Minibinder mutations against an Achromobacter HPt domain-containing protein

The binder covers a mostly helical surface of its target, an HPt domain-containing protein from Achromobacter. Leucine, valine and isoleucine side chains lie there among polar and charged residues, beside a short loop.

Target sequence: MEVLRRELLAKVGNDPDIAAELARSLDQNHREDVDDLLLAIKQERWAEVKRYAHRILNTAQLLGCGALVELCLRVEGLLAEDGGQARAKLLEDYVPVVQNLSAILERVRRTF

Starting minibinder, 89 residues: SKLTISEIVLISKELNRKGKIAKAVTVLVINLAEKAGTIDVEEVKKAIEKYKGESTKKEFIDEMVEYLKKYKDPFLQQAVAILKKLKRE

Backbone model:
């Protein structure tokens, strides 16, 4: 957790009050994105799924979570393919990791 | 954007320290919008041109923050956070 706290601080010039505000915003917006993502997958709204997945990738990049970035990049590759068969793979492999990111963001927020 | 996030932040802070707030906001916001890939960068450029005519740094930054707050993208929220820091400096 200290590594992620330091990453977020670096992103805002090492200002802890500003980092705390950013952490709260990331936590809130990610939780909303996960909810919207799950609904979009269920409704097979693939353009929306792509948009939410891209924002989640950007969150992972901002936090410097390399393993999560790699997963998010693979998911973007999957979504770029012309297959409506991504749903089961997304629900099995991607969604649990994205939901765990909510817990990570909450813990990072609490370090401020 | 060819710049890293760290470079974008450092350059914008240095420009702000030198009193070049319009350039600081431009470097920060345009490069983070490009990295985000979720917003029309030309619309962001128009917003910067519109608001940079404000009479004070605080007014300029406040208008940019209000414009950017409507976007959920984490890089644009990072830009909002850094703008708030620059406003206080």
């Amino acid at each position: 957790m200290e590594v992620l706290r330091r990453e977020l601080l670096a992103k805002v010039g090492n200002d802890p009050d500003i980092a705390a505000e950013l952490a709260r915003s990331l936590d809130q917006n990610h939780r909303e994105d996960v909810d919207d993502l799950l609904l979009a997958i269920k409704q097979e709204r693939w353009a929306e799924v792509k948009r939410y997945a891209h924002r989640i990738l950007n969150t992972a990049q901002l936090l410097g979570c390399g393993a999560l970035v790699e997963l998010c990049l693979r998911v973007e590759g999957l979504l770029a393919e012309d297959g409506g068969q991504a749903r089961a793979k997304l629900l099995e492999d991607y969604v649990p990791v994205v939901q765990n990111l909510s817990a990570i963001l909450e813990r990072v927020r609490r370090t401020f | 954007s060819k710049l890293t996030i760290s470079e974008i932040v450092l350059i914008s802070k240095e420009l702000n320290r030198k009193g070049k707030i319009a350039k600081a906001v431009t470097v920060l916001v345009i490069n983070l919008a490009e990295k985000a890939g979720t917003i029309d960068v030309e619309e962001v450029k128009k917003a910067i041109e519109k608001y940079k005519g404000e009479s004070t740094k605080k007014e300029f930054i406040d208008e940019m923050v209000e414009y950017l707050k409507k976007y959920k993208d984490p890089f644009l929220q990072q830009a909002v956070a850094i703008l708030k820091k620059l406003k206080r400096e």

Every structure and binding outcome here is computed rather than measured. Each candidate is made from, and compared with, the current lead, initially the starting design. Mutations are always in the binder.

Problem 1. Does Ile82Tyr improve predicted binding?

Solution. No, it is a large regression. Ile82, in binder helix 5, rests against target Val12, and with tyrosine the binder cannot be placed reliably. The ring may be too bulky for this spot.

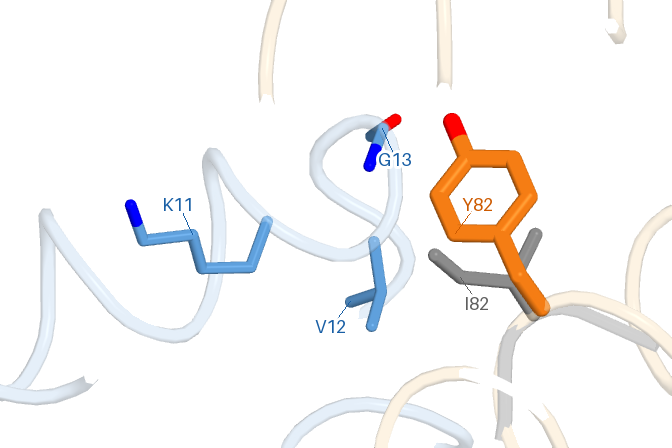
Ile82Tyr, with the old side chain gray, the new one orange, and target Lys11, Val12 and Gly13 blue. Dashes in these pictures mark polar contacts in a single prediction; a bond that most other predictions lack is treated as absent in the text.

Problem 2. Is Pro74Leu predicted to be the better binder?

Solution. No, it is predicted far worse. Pro74, early in binder helix 5, sits against target Asn58 and Thr59, while leucine yields no dependable complex. Proline's compact, rigid ring probably suits both the helix start and this close approach.

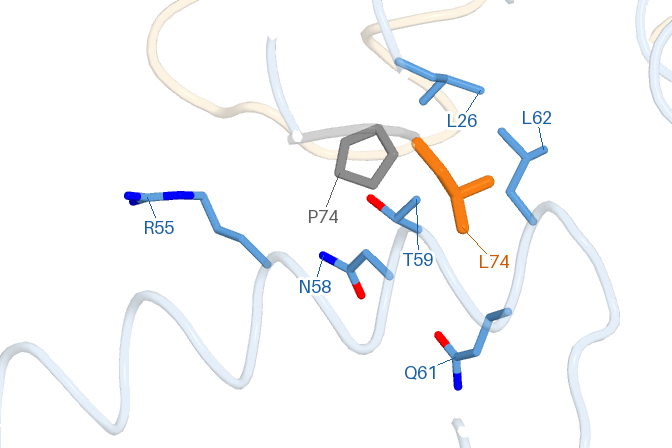
Pro74Leu near target Leu26, Arg55, Asn58 and Thr59.

Problem 3. Characterise the effect of Pro74Val/Ala81Thr.

Solution. Very unfavourable: predicted binding suffers greatly. The pair replaces the proline and enlarges binder Ala81, which only grazes target Val12, Ile18 and Leu22. Docking becomes uncertain, and the two effects cannot be separated.

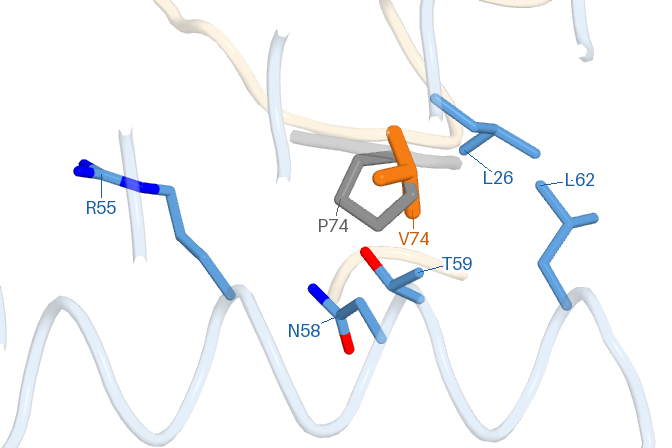
Pro74Val beside target Asn58, Thr59 and Leu62.

Problem 4. Would ordering Ile5Leu be expected to give a better binder?

Solution. Yes, a better one is predicted, and it becomes the current lead. In binder helix 1, leucine keeps isoleucine's contact with target Lys11 and also reaches target Leu62. Binder Val9 now meets Lys11 too, although binder Gln77 loses its hydrogen bond to target Ser25. Branching farther from the backbone may fit this nonpolar patch better.

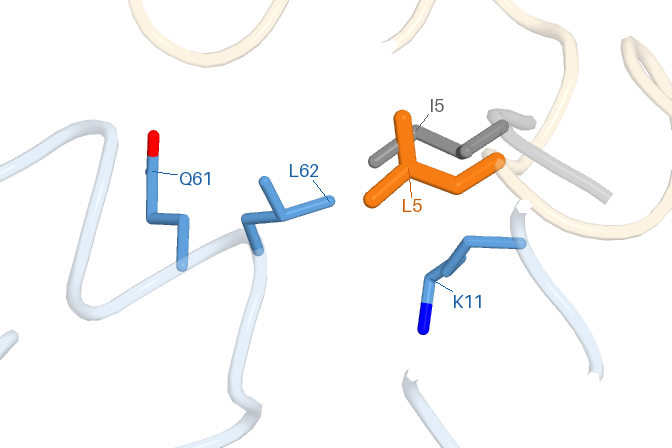
Ile5Leu with target Lys11, Gln61 and Leu62.

Problem 5. Claim: Phe75Tyr/Ile82Arg and the current lead are predicted to bind about equally. True or false?

Solution. False; the candidate is predicted far worse. In the lead, Phe75 lies against target Asn58, Gln61 and Leu62, and Ile82 against target Lys11 and Val12. The candidate has no trustworthy placement. Adding a hydroxyl and a charge may spoil nonpolar packing, though neither is tested alone.

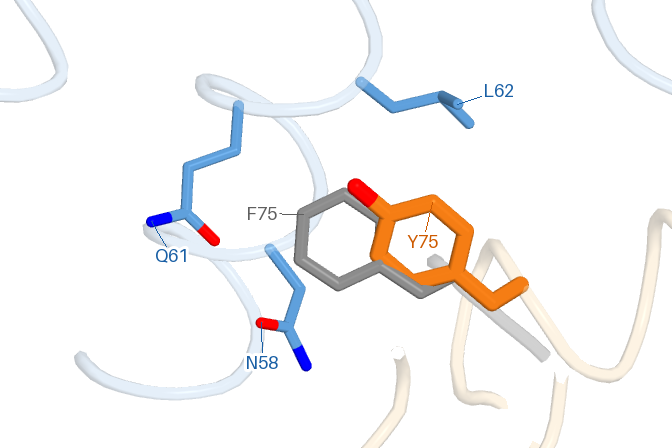
Phe75Tyr with target Asn58, Gln61 and Leu62.

Problem 6. Does Pro74Gln/Ala81Tyr represent an improvement?

Solution. No, predicted binding falls sharply. The lead's Pro74 nestles among target Leu26, Arg55, Asn58 and Thr59. Both replacements are larger, so crowding is plausible, but the complex is too uncertain to show it.

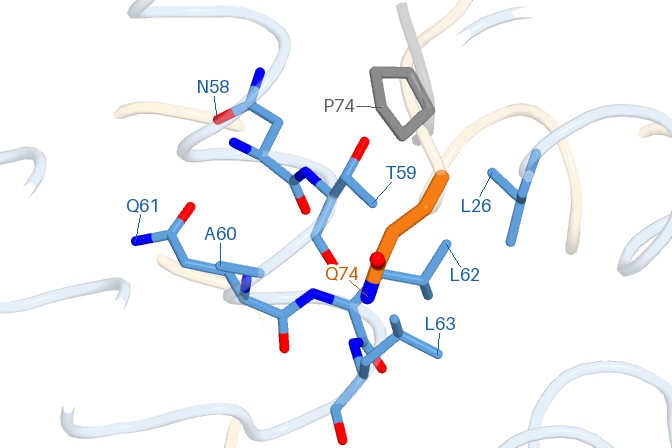
Pro74Gln laid onto the earlier design's pose, near target Leu26, Asn58 and Thr59.

Problem 7. Is Lys72Gly/Pro74Val predicted to bind better?

Solution. No, far worse, with no reliable binding arrangement. Binder loop residue Lys72 forms a salt bridge with target Glu32 and leans on target Arg55; glycine can do neither. Valine at position 74 may also contribute.

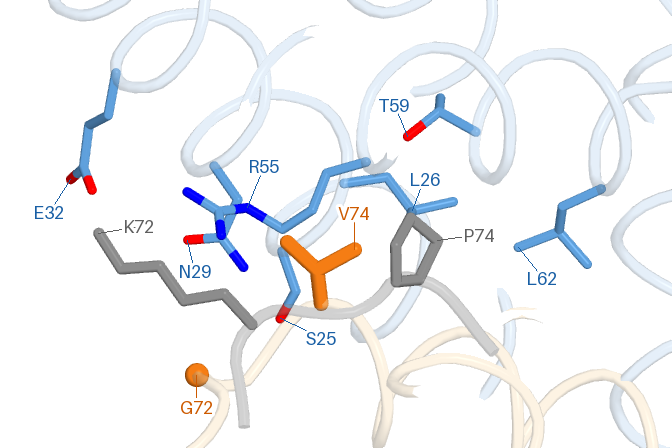
Lys72Gly/Pro74Val laid onto the earlier design's pose, near target Leu26, Glu32, Arg55 and Thr59.

Problem 8. Characterise the effect of Lys13Arg.

Solution. Neutral: predicted binding is about the same, so the lead stands. Binder Lys13 contacts Gly13 in the target loop, which arginine only brushes, and binder Val9 loses contact with target Lys11. This exchange of positive side chains appears tolerated.

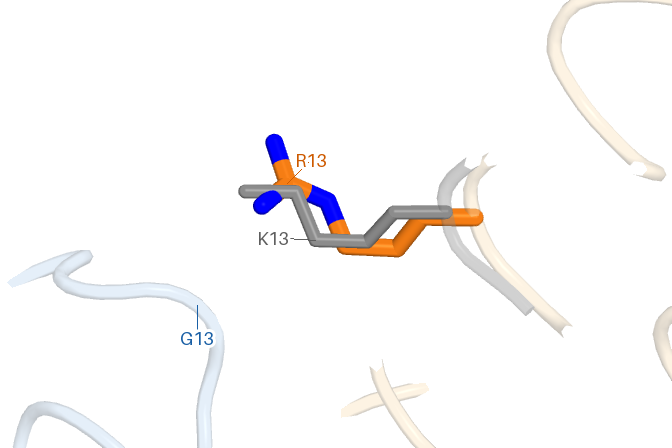
Lys13Arg beside target Gly13.

Problem 9. Would ordering Gln77Pro be expected to give a better binder?

Solution. No, a far worse one is predicted. Binder Gln77 only skims target Leu22, Ser25 and Asn29, so its contacts hardly explain why docking becomes unreliable. Proline this far into helix 5 may distort the backbone.

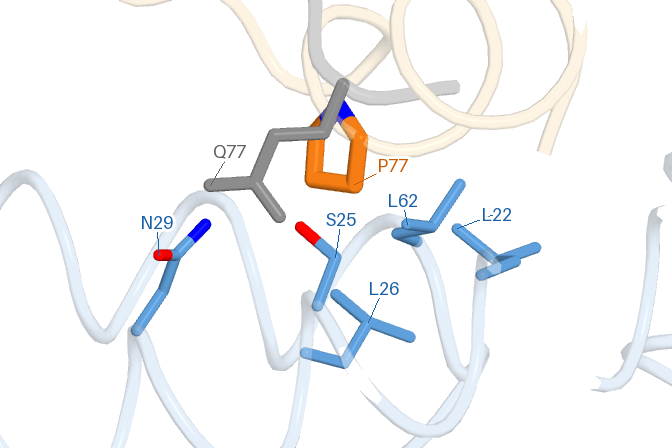
Gln77Pro with target Leu22, Ser25 and Asn29.

Problem 10. Claim: Ile82Val/Lys85Ala and the current lead are predicted to bind about equally. True or false?

Solution. False; the candidate is predicted better, and both mutations carry forward. Valine keeps contact with target Val12 but not Lys11. Alanine gives up a salt bridge to target Asp15 and lightly touches target Val12 and Ile18, while binder Gln77 regains its hydrogen bond to target Ser25. Smaller side chains may let helix 5 settle better, but neither mutation earns the credit alone.

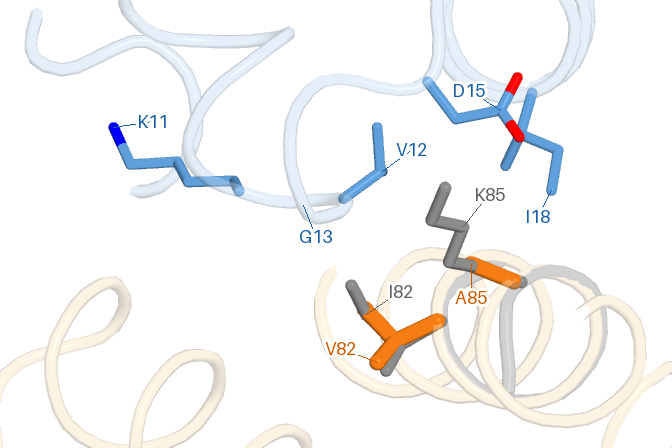
Ile82Val/Lys85Ala with target Lys11, Val12, Asp15 and Ile18.

Problem 11. Does Asp73Ile/Ala81Tyr improve predicted binding?

Solution. No, it is a large regression, leaving the binder's position unresolved. Isoleucine cannot replace the side-chain hydrogen bonding of Asp73, which engages target Asn58. Tyrosine may crowd target Val12 and Ile18. Either could be responsible.

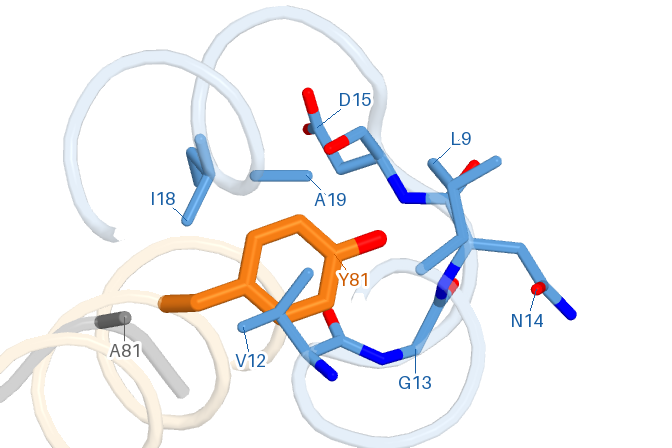
Ala81Tyr laid onto the earlier design's pose, near target Val12, Asp15 and Ile18.

Problem 12. Is Thr38Asn/Ala81Ile predicted to be the better binder?

Solution. No, it is predicted worse. Binder loop position 38 still touches target His54, and Ile81 presses against target Ile18, Glu21 and Leu22. However, binder Lys72 loses its contact with target Asn29 and its salt bridge to Asp33, and binder Phe75 leaves target Gln61. Extra packing in one place may shift the binder elsewhere.

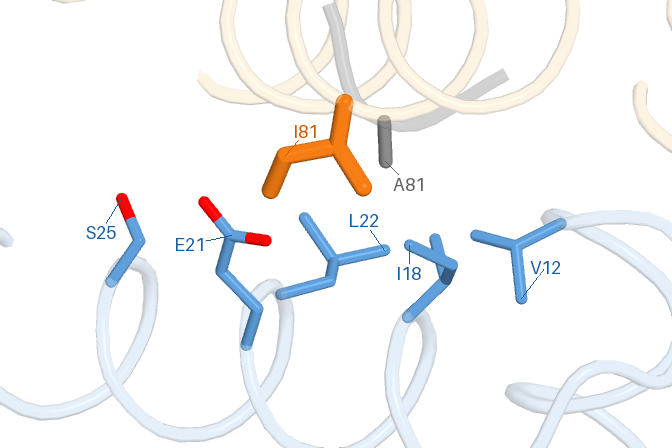
Ala81Ile with target Ile18, Glu21 and Leu22.

Problem 13. Characterise the effect of Lys72Glu/Arg88Lys.

Solution. Very unfavourable: predicted binding drops steeply, and no convincing complex emerges. The lead's Lys72 pairs with target Glu32 and Asp33, despite target Arg55 nearby, so glutamate is probably repelled. Arg88Lys keeps its charge, but could also disturb a salt bridge to target Asp15.

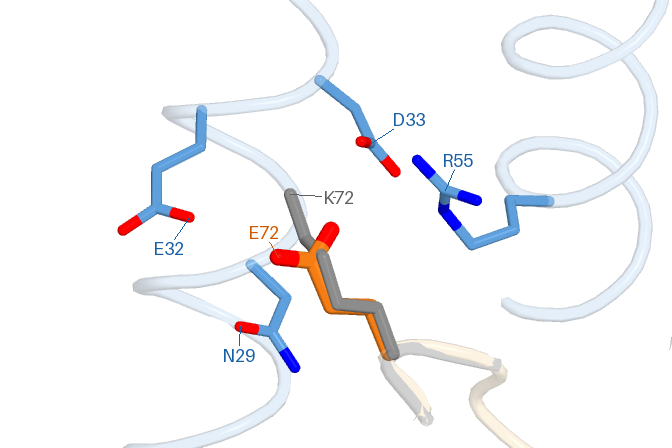
Lys72Glu laid onto the earlier design's pose, near target Asn29, Glu32, Asp33 and Arg55.

Problem 14. Would ordering Leu5Gly/Gln77Arg be expected to give a better binder?

Solution. No, a worse one is predicted. Glycine loses target Leu62 and scarcely reaches target Lys11. Arginine preserves the hydrogen bond to target Ser25, while binder Lys72 loses its packing against target Arg55. Lost contacts and a more flexible helix 1 are plausible causes, though arginine may contribute.

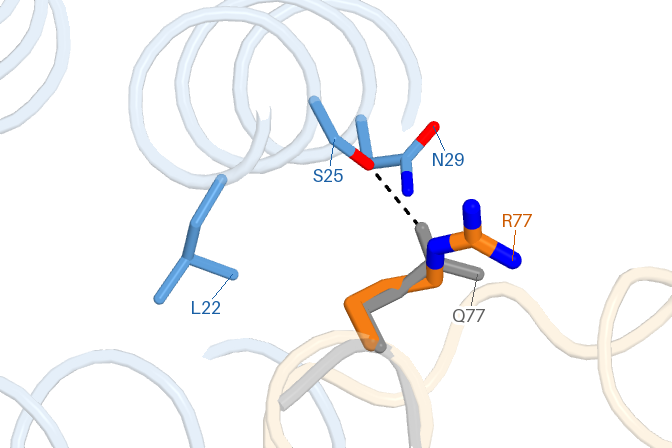
Gln77Arg with target Leu22, Ser25 and Asn29.

Problem 15. Claim: Leu5Ala/Lys84Asp and the current lead are predicted to bind about equally. True or false?

Solution. False; the candidate is predicted far worse and cannot be docked with confidence. Alanine shortens the side chain touching target Lys11 and Leu62. Aspartate replaces the salt-bridge partner of target Glu21 with a like charge. Both may hurt.

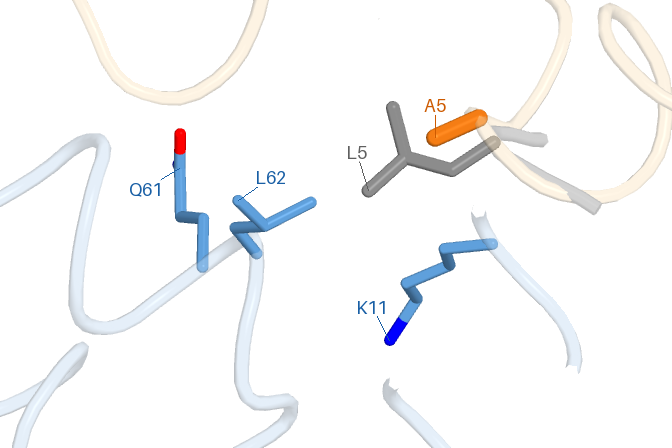
Leu5Ala laid onto the earlier design's pose, near target Lys11, Gln61 and Leu62.

Problem 16. Does Thr38Asp/Gln77Asp represent an improvement?

Solution. No, a large regression is predicted. Asp38 retains contact with target His54, while Asp77 touches target Ser25 and hydrogen-bonds to target Asn29 instead. Binder Lys72 loses target Asn29 and Asp33, and binder Gln78 loses target Leu62. Added negative charge may suit this partly acidic surface poorly.

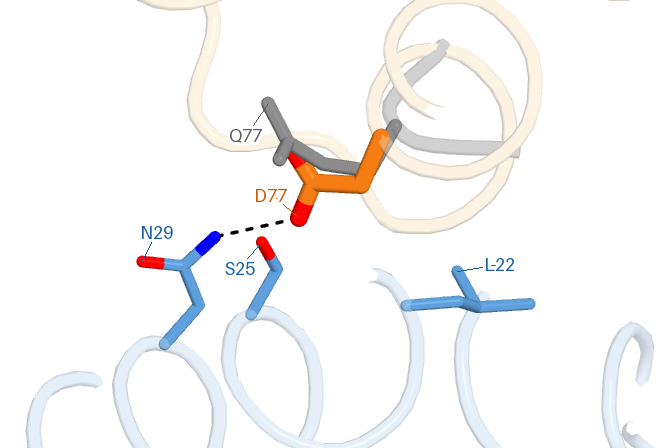
Gln77Asp with target Leu22, Ser25 and Asn29.

Problem 17. Is Ser6Ala/Gln77Leu predicted to be the better binder?

Solution. Yes, it is predicted better and becomes the current lead. Where Ser6 grazes target Ala10, Ala6 makes a backbone-to-backbone hydrogen bond with target Lys11. Leucine trades the hydrogen bond to target Ser25 for packing against Ser25 and Asn29. Binder Lys13 gains a salt bridge to target Asp15, and binder Lys72 gains hydrogen bonds to Asn29. Meanwhile, binder Leu5 and Gln78 leave target Leu62, and binder Val82 leaves target Val12. Both new residues favor helices and together may reseat the binder.

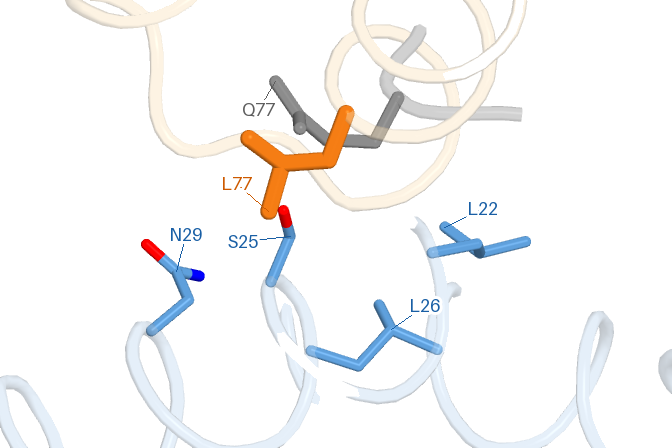
Gln77Leu with target Leu22, Ser25, Leu26 and Asn29.

The best design overall carries Ile5Leu/Ser6Ala/Gln77Leu/Ile82Val/Lys85Ala and is predicted to bind far better than the start, with a confidently modelled interface.

Final sequence: SKLTLAEIVLISKELNRKGKIAKAVTVLVINLAEKAGTIDVEEVKKAIEKYKGESTKKEFIDEMVEYLKKYKDPFLLQAVAVLKALKRE

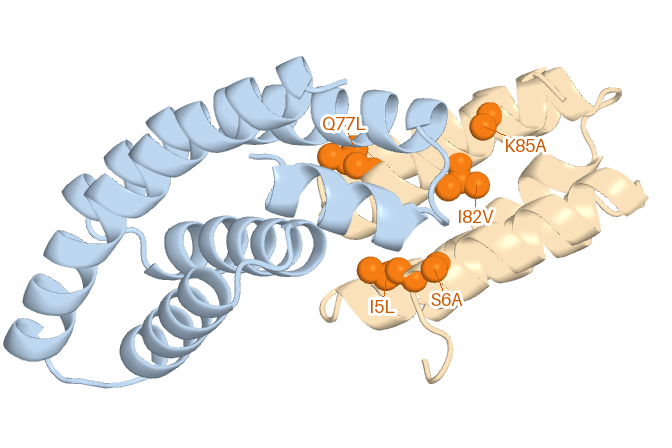
The final complex, with the target pale blue, the binder pale orange and side chains that differ from the start as orange spheres.

The predictions favor an interface carried by binder helix 5 and the loop before it. They favor keeping Pro74 against target Leu26, Arg55, Asn58 and Thr59, Phe75 against target Leu62, and Asp73 bonded to target Asn58. Positive side chains suit binder position 72, facing target Glu32 and Asp33, and position 84, facing target Glu21. Modest nonpolar residues, binder Ala81, Val82 and Ala85, suit the patch around target Ile18 and Leu22. Leucine is favored at binder position 5, near target Lys11, as is the pairing of Ala6 with Leu77.

The predictions most directly disfavor leucine at binder position 74, proline at 77 and tyrosine at 82. Paired mutations also suggest avoiding other replacements of Pro74, bulk at 81, very small residues at 5, and acidic residues at 38, 72, 77 or 84.